Side-chain swaps in a nanobody against baseplate assembly protein J

The nanobody covers a surface of baseplate assembly protein J (GpJ) made of beta strands, a neighbouring helix and a terminal loop, where hydrophobic side chains lie among charged ones. The structures and binding effects described here may be plausible, but all are computed rather than measured.

Target sequence: MRPVADRLTVQSARIVDYEIDAVLYLYPTPEYEPILQDVQARLARYTAEQHRIGRDIVRSAIFAALHAPGVQRVNLKTPAKDMVLDKTQASFCTRSEVIIGGSDE

Starting nanobody: EVQLLESGGGEVQPGGSLRLSCAASGFTVSSYIMSWYRQAPGKQREWVSTILRHGSTFYAESVKGRFTISRDNAKNTLYLQMSSLRAEDTAVYYCARGPDGRPILNGYGFDLVWGQGTLVTVKP

Predicted structure:
Amino acid sequence: MRPVADRLTVQSARIVDYEIDAVLYLYPTPEYEPILQDVQARLARYTAEQHRIGRDIVRSAIFAALHAPGVQRVNLKTPAKDMVLDKTQASFCTRSEVIIGGSDE
Amino acid sequence: EVQLLESGGGEVQPGGSLRLSCAASGFTVSSYIMSWYRQAPGKQREWVSTILRHGSTFYAESVKGRFTISRDNAKNTLYLQMSSLRAEDTAVYYCARGPDGRPILNGYGFDLVWGQGTLVTVKP
Repeated sequence: MRPVADRLTVQSARIVDYEIDAVLYLYPTPEYEPILQDVQARLARYTAEQHRIGRDIVRSAIFAALHAPGVQRVNLKTPAKDMVLDKTQASFCTRSEVIIGGSDE
Repeated sequence: EVQLLESGGGEVQPGGSLRLSCAASGFTVSSYIMSWYRQAPGKQREWVSTILRHGSTFYAESVKGRFTISRDNAKNTLYLQMSSLRAEDTAVYYCARGPDGRPILNGYGFDLVWGQGTLVTVKP
């Protein structure tokens, strides 16, 4: 919607959309809300930093963003493959949905 | 008023199949992350499967390849197709809607809206 206020470009880049779908498995804890907030912040930082011309979207980096303290395991479904972007392209994450899997204890 | 009503449970032989339904009212199923959970006698409730708002699906390892979550937006109904059923699948199955305004769900029942459950019994 609004362009990045601190950047002026000579030409428009083509936007390549992507989505993130994942399941997190947490170590047992009565206080999981701080973990979820941390994951949310880390993921938002990743997607914002990668929203630049020529920046790849890499599954391993998404795993690292999601694997905050308190997270035991991550199952990343989307994107299914790394996205390699050239100097004419920039990514945009249109949607991120991350859920908690596992059993009650 | 938001309601979730599960049906389709029953008794089945090992290796058999059942299809569970969860009729929703008071909201649109495709606007929420929807899940199935189950609770076996004497055990805690466990996550089974989830369908995300745009349709991606996830499964607990214990059911992957045997269960399929789906929805019918015209009928506002969530389904769980169960096949290759085993004795350890015996449980009360619950439909759950994710929290309003939160894309990250708590798999421990935090802020979920629950149905009353439907019993599945796999006979020896």

Numbering is sequential along each chain, with no antibody scheme, and residues are the nanobody's unless marked as the target's. At the start, the CDR2 loop lies across the strands, while CDR3 reaches the helix and terminal loop. Each variant is compared with the parent sequence, the best design up to that point.

Leu52Asn with Phe58Ile, both in CDR2, is computed to be negative for binding. In the parent sequence, Leu52 rests against target Asp21 and Glu97, and Phe58 covers target Asp21, Ala22, Val23, Lys77 and Ile99. The variant cannot be placed reliably, perhaps because an amide and a smaller, branched side chain cover this patch poorly.

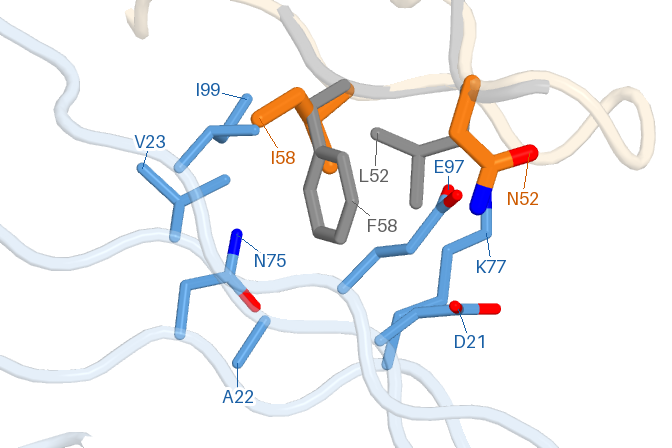
Phe58Ile and Leu52Asn overlaid on the parent pose near target Asp21, Val23 and Ile99, with old side chains gray, new ones orange and target residues blue. Throughout, dashed lines are the polar contacts of just the one model drawn; the text counts only contacts that most of the models share.

The predicted effect on affinity of Asn106Ile with Phe110Lys, in CDR3, is beneficial. Position 106 trades a hydrogen bond to target Tyr32 for a backbone bond to target Val98 and contact with target Ile99. Lys110 only grazes target Tyr32, where Phe110 lay against it and target Glu33. Ile104 also gains a backbone bond to target Val98, suggesting that CDR3 pairs better with the strand. Both swaps are carried forward.

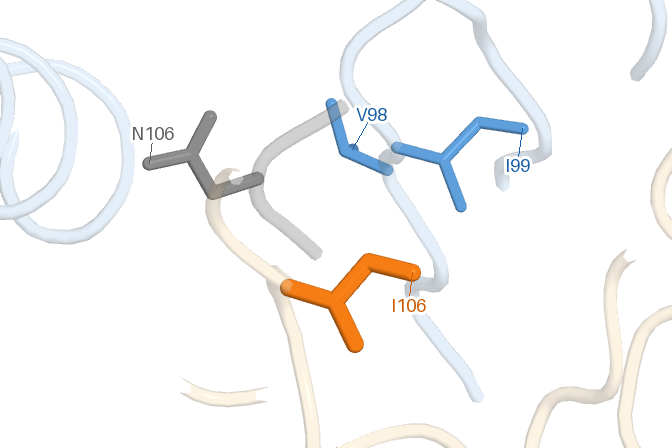
Asn106Ile beside target Val98 and Ile99, with the old binder overlaid on the new pose.

If Thr50Asn and Tyr108Arg go ahead, the parent sequence is expected to remain the better binder. Thr50 in CDR2 touches target Ile99, and Tyr108 in CDR3 lies against target Tyr32, Ile100 and Asp104. No dependable pose emerges, but more polar side chains may suit these largely nonpolar contacts less well.

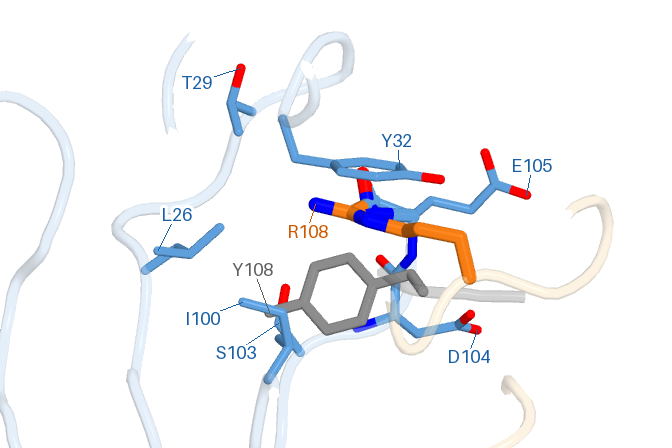
Tyr108Arg among target Tyr32, Ile100 and Asp104.

The variant with Ser56Trp and Ile104Trp is predicted to bind far worse. Ser56 in CDR2 hydrogen-bonds to target Asp21, while Ile104 touches target Gln40 and Ser96 beside its backbone bond. A bulky indole could disturb either site, though the variant's position is too uncertain to tell.

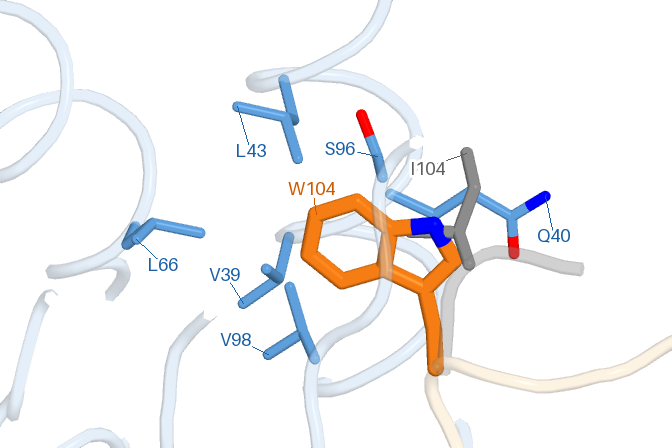
Ile104Trp overlaid on the parent pose near target Gln40, Ser96 and Val98.

Next to the parent sequence, the variant with Leu52Ile, Phe58Tyr and Ile104Val binds far worse in the prediction. These conservative swaps move a branch point beside target Asp21 and Glu97, add a hydroxyl to the ring covering target Val23, and shorten a strand-pairing residue. No convincing complex results, which hints that shape matters as well as hydrophobicity.

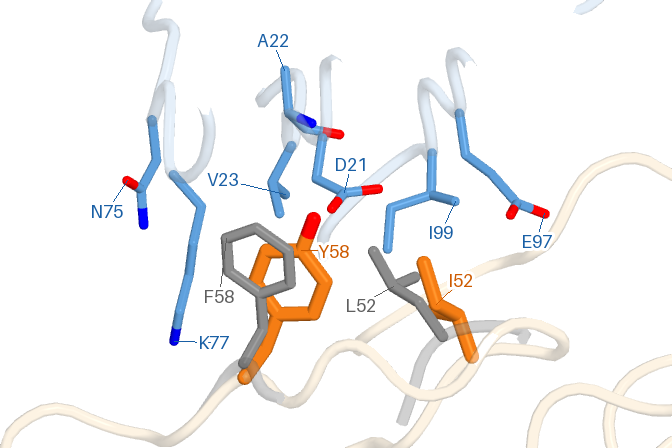
Phe58Tyr and Leu52Ile near target Asp21, Val23, Lys77 and Glu97.

On this prediction, Leu52Ile, Arg53Ser and Ser56Lys would make binding much weaker. The swaps remove the salt bridge from Arg53 to target Glu97 and the serine that bonds to target Asp21, and the new contacts are unresolved. Leu52Ile is shared with the previous variant, making it a suspect without isolating it.

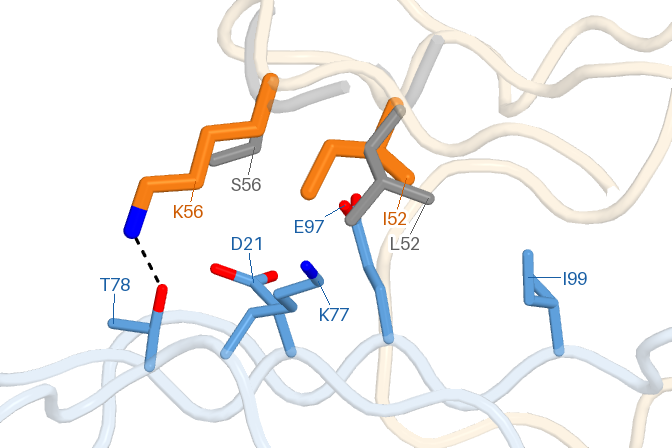
Leu52Ile and Ser56Lys near target Asp21, Lys77 and Glu97.

Computed against the parent sequence, Leu52Tyr with Ile104Ser is strongly negative for binding. Tyrosine may be too large for the leucine's place by target Asp21 and Glu97, and serine offers little of isoleucine's nonpolar surface or preference for strands. Without a trustworthy pose, both remain inferences.

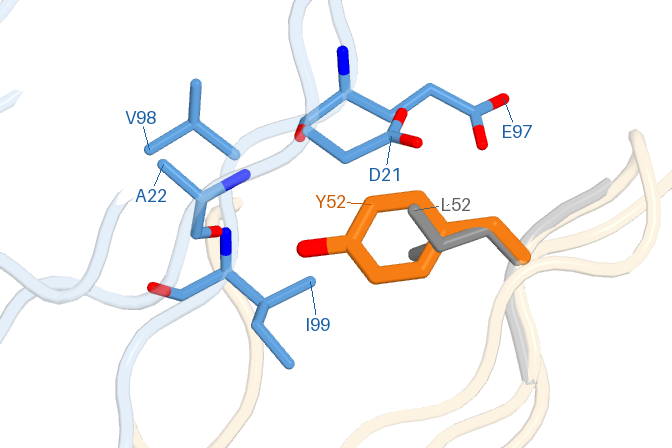
Leu52Tyr overlaid on the parent pose near target Asp21, Glu97 and Ile99.

The expected effect on affinity of His54Asp, Ile104Tyr and Tyr108Glu is severely detrimental. His54 in CDR2 hydrogen-bonds to target Asp21 and Arg95. The variant has no settled placement, but its new carboxylates could be repelled by target Asp21 and Asp104, and a ring at 104 could upset strand pairing.

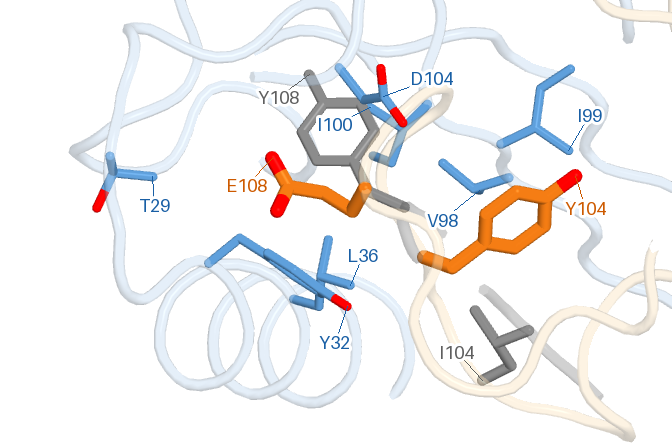
Ile104Tyr and Tyr108Glu overlaid on the parent pose near target Tyr32, Val98 and Asp104.

The variant with Leu52Phe and Arg53Pro is modelled as binding much worse. Both original residues meet target Glu97, and where their replacements sit is unclear. Proline removes the salt bridge and may distort CDR2, while phenylalanine may crowd the leucine's site.

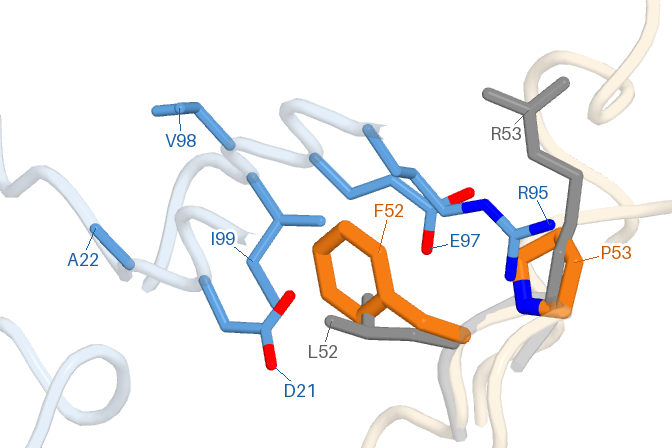
Leu52Phe and Arg53Pro overlaid on the parent pose near target Asp21, Arg95 and Glu97.

If Ile33Val, Ser56Arg and Pro103Phe go ahead, the parent sequence is predicted to be far outperformed as a binder. Arg56 replaces the serine's hydrogen bond with a salt bridge to target Asp21 and also bonds to target Thr78. In CDR3, Phe103 lies against target Arg95 and Ser96, where proline hardly reached the strand, and neighbouring Arg102 gains a backbone bond to target Ser96. Val33 in CDR1 keeps contact with target Glu97 but loses target Ile99. The gain could come from more than one loop, and all three swaps are kept.

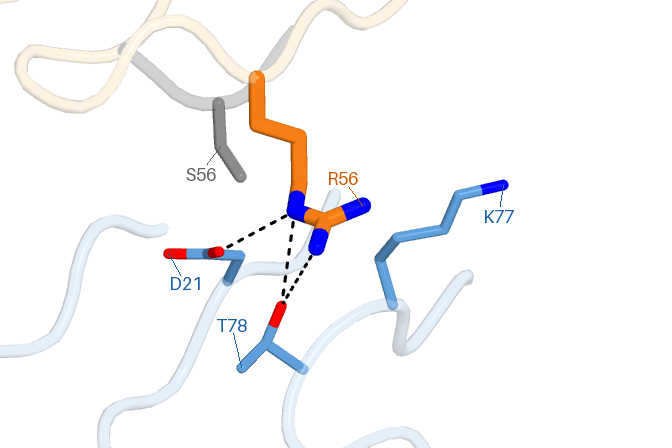
Ser56Arg beside target Asp21, Lys77 and Thr78.

Next to this new parent sequence, the variant with Arg102Phe, Ile104Tyr and Tyr108Gln is expected to bind far worse. Arg102 and Ile104 pair with the target backbone at Ser96 and Val98, while Tyr108 nestles among target Leu26, Tyr32, Ile100 and the terminal loop. The variant cannot be positioned with confidence, possibly because both anchors are altered at once.

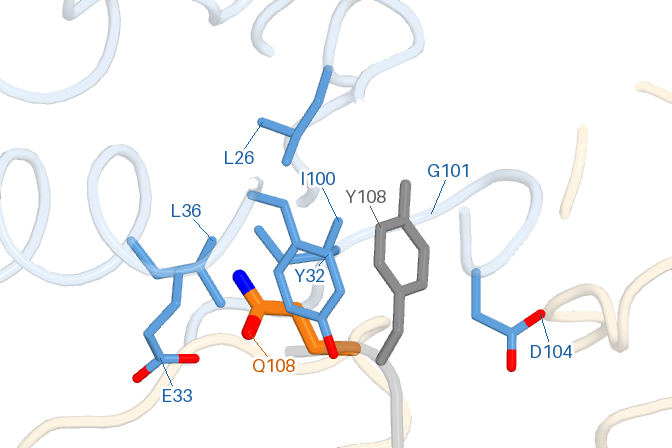
Tyr108Gln overlaid on the parent pose near target Leu26, Tyr32 and Ile100.

On this prediction, Arg53Asn, His54Ser and Arg56Asn would make binding stronger. The salt bridges to target Glu97 and Asp21 give way to hydrogen bonds: Asn53 has a backbone-mediated bond with target Glu97, and Asn56 bonds to target Asp21 and Thr78. Position 54 switches from target Arg95 to target Asp21. Leu52 and Phe58 also gain contacts, so compact polar residues may let CDR2 sit more snugly. These swaps join the parent sequence.

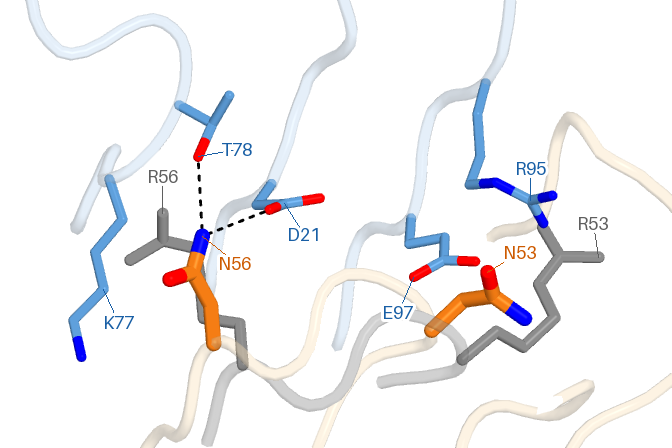
Arg56Asn and Arg53Asn near target Asp21, Thr78, Arg95 and Glu97.

Arg102Ser, Phe103Trp and Ile106Val are together computed to be strongly negative for binding. Phe103 lies along target Cys93 to Ser96, whereas Trp103 turns toward target Val39, Gln40 and Leu43. The backbone pairing of position 102 moves from target Ser96 to Val98, and Val106 lacks the isoleucine's backbone bonds to target Val98 and Ile100. CDR3 appears to slip out of register.

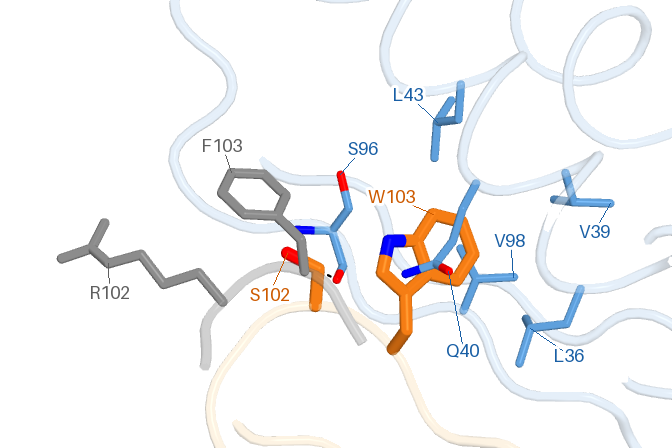
Phe103Trp and Arg102Ser near target Val39, Gln40, Ser96 and Val98, with the old binder overlaid on the new pose.

The modelled effect on affinity of Ile104Thr with Tyr108His is highly detrimental. Thr104 keeps the backbone bonds but loses contact with target Glu97. His108 bonds to the backbone of target Ile100 yet no longer reaches target Leu26, Tyr32, Ser103 or Asp104. Backbone pairing seems insufficient without the side-chain packing around it.

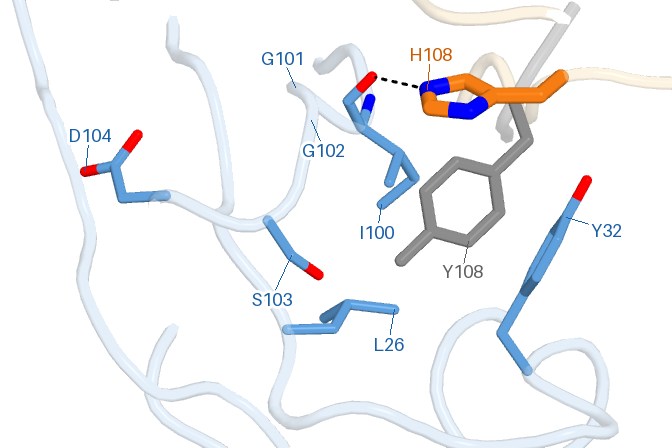
Tyr108His among target Leu26, Tyr32, Ile100 and Gly102.

If Ser54Gly, Phe58Gly and Tyr108Phe go ahead, the parent sequence is predicted to be the better binder by far. The swaps remove the hydroxyl bonded to target Asp21, the ring covering target Val23, and the tyrosine hydroxyl. No reliable complex emerges, and lost packing or a floppier CDR2 could be responsible.

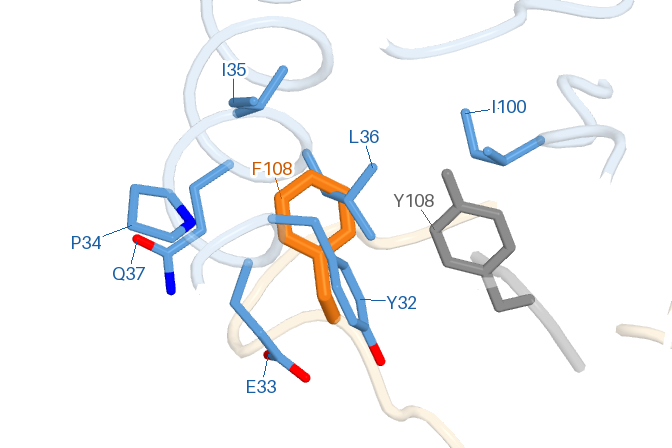
Tyr108Phe overlaid on the parent pose near target Tyr32, Leu36 and Ile100.

The variant with Arg102Tyr, Ile104Phe and Tyr108Asn is predicted to bind much worse. Positions 102 and 104 lose their backbone pairing: Tyr102 makes no lasting contact, and Phe104 only brushes target Leu36 and Val98. Asn108 retains just target Tyr32, and Phe103 loses most of its contacts, as though CDR3 is peeling away.

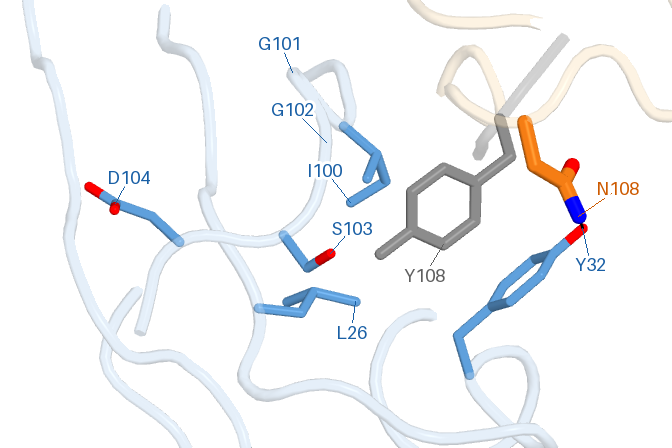
Tyr108Asn among target Leu26, Tyr32 and Ile100.

The best design overall carries Ile33Val, Arg53Asn, His54Ser, Ser56Asn, Pro103Phe, Asn106Ile and Phe110Lys. It ranks far above the start in predicted binding, and its interface is modelled with confidence.

Final nanobody: EVQLLESGGGEVQPGGSLRLSCAASGFTVSSYVMSWYRQAPGKQREWVSTILNSGNTFYAESVKGRFTISRDNAKNTLYLQMSSLRAEDTAVYYCARGPDGRFILIGYGKDLVWGQGTLVTVKP

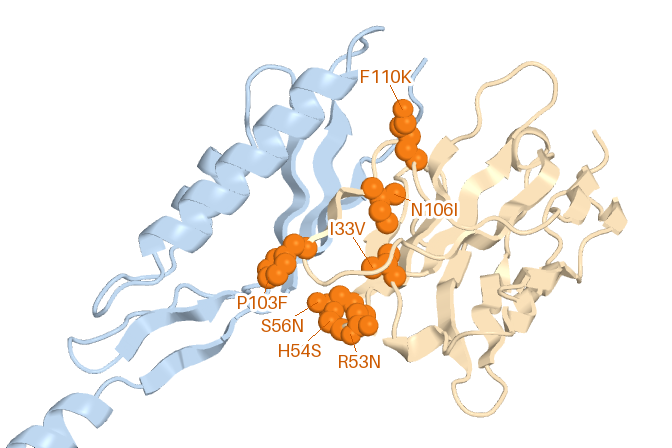
The whole final complex, with the target pale blue, the binder pale orange and side chains that differ from the start as orange spheres.

Against this target, the predictions favor a CDR3 whose backbone at 102, 104 and 106 pairs with target Ser96, Val98 and Ile100. The preferred side chains are isoleucine at 104 and 106, phenylalanine at 103, leucine at 105 against the helix, and tyrosine at 108 between target Tyr32 and the terminal loop. Lys110 adds a salt bridge to target Glu33.

In CDR2 they favor Leu52 and Phe58 covering the strands alongside framework Trp47, with small, neutral hydrogen-bonding residues at 53, 54 and 56. Salt bridges to target Asp21 and Glu97 appear dispensable. They disfavor shifting the CDR3 register or replacing Leu52, Phe58, Ile104 or Tyr108, even with similar residues, although every swap comes in combination and none can take sole credit or blame.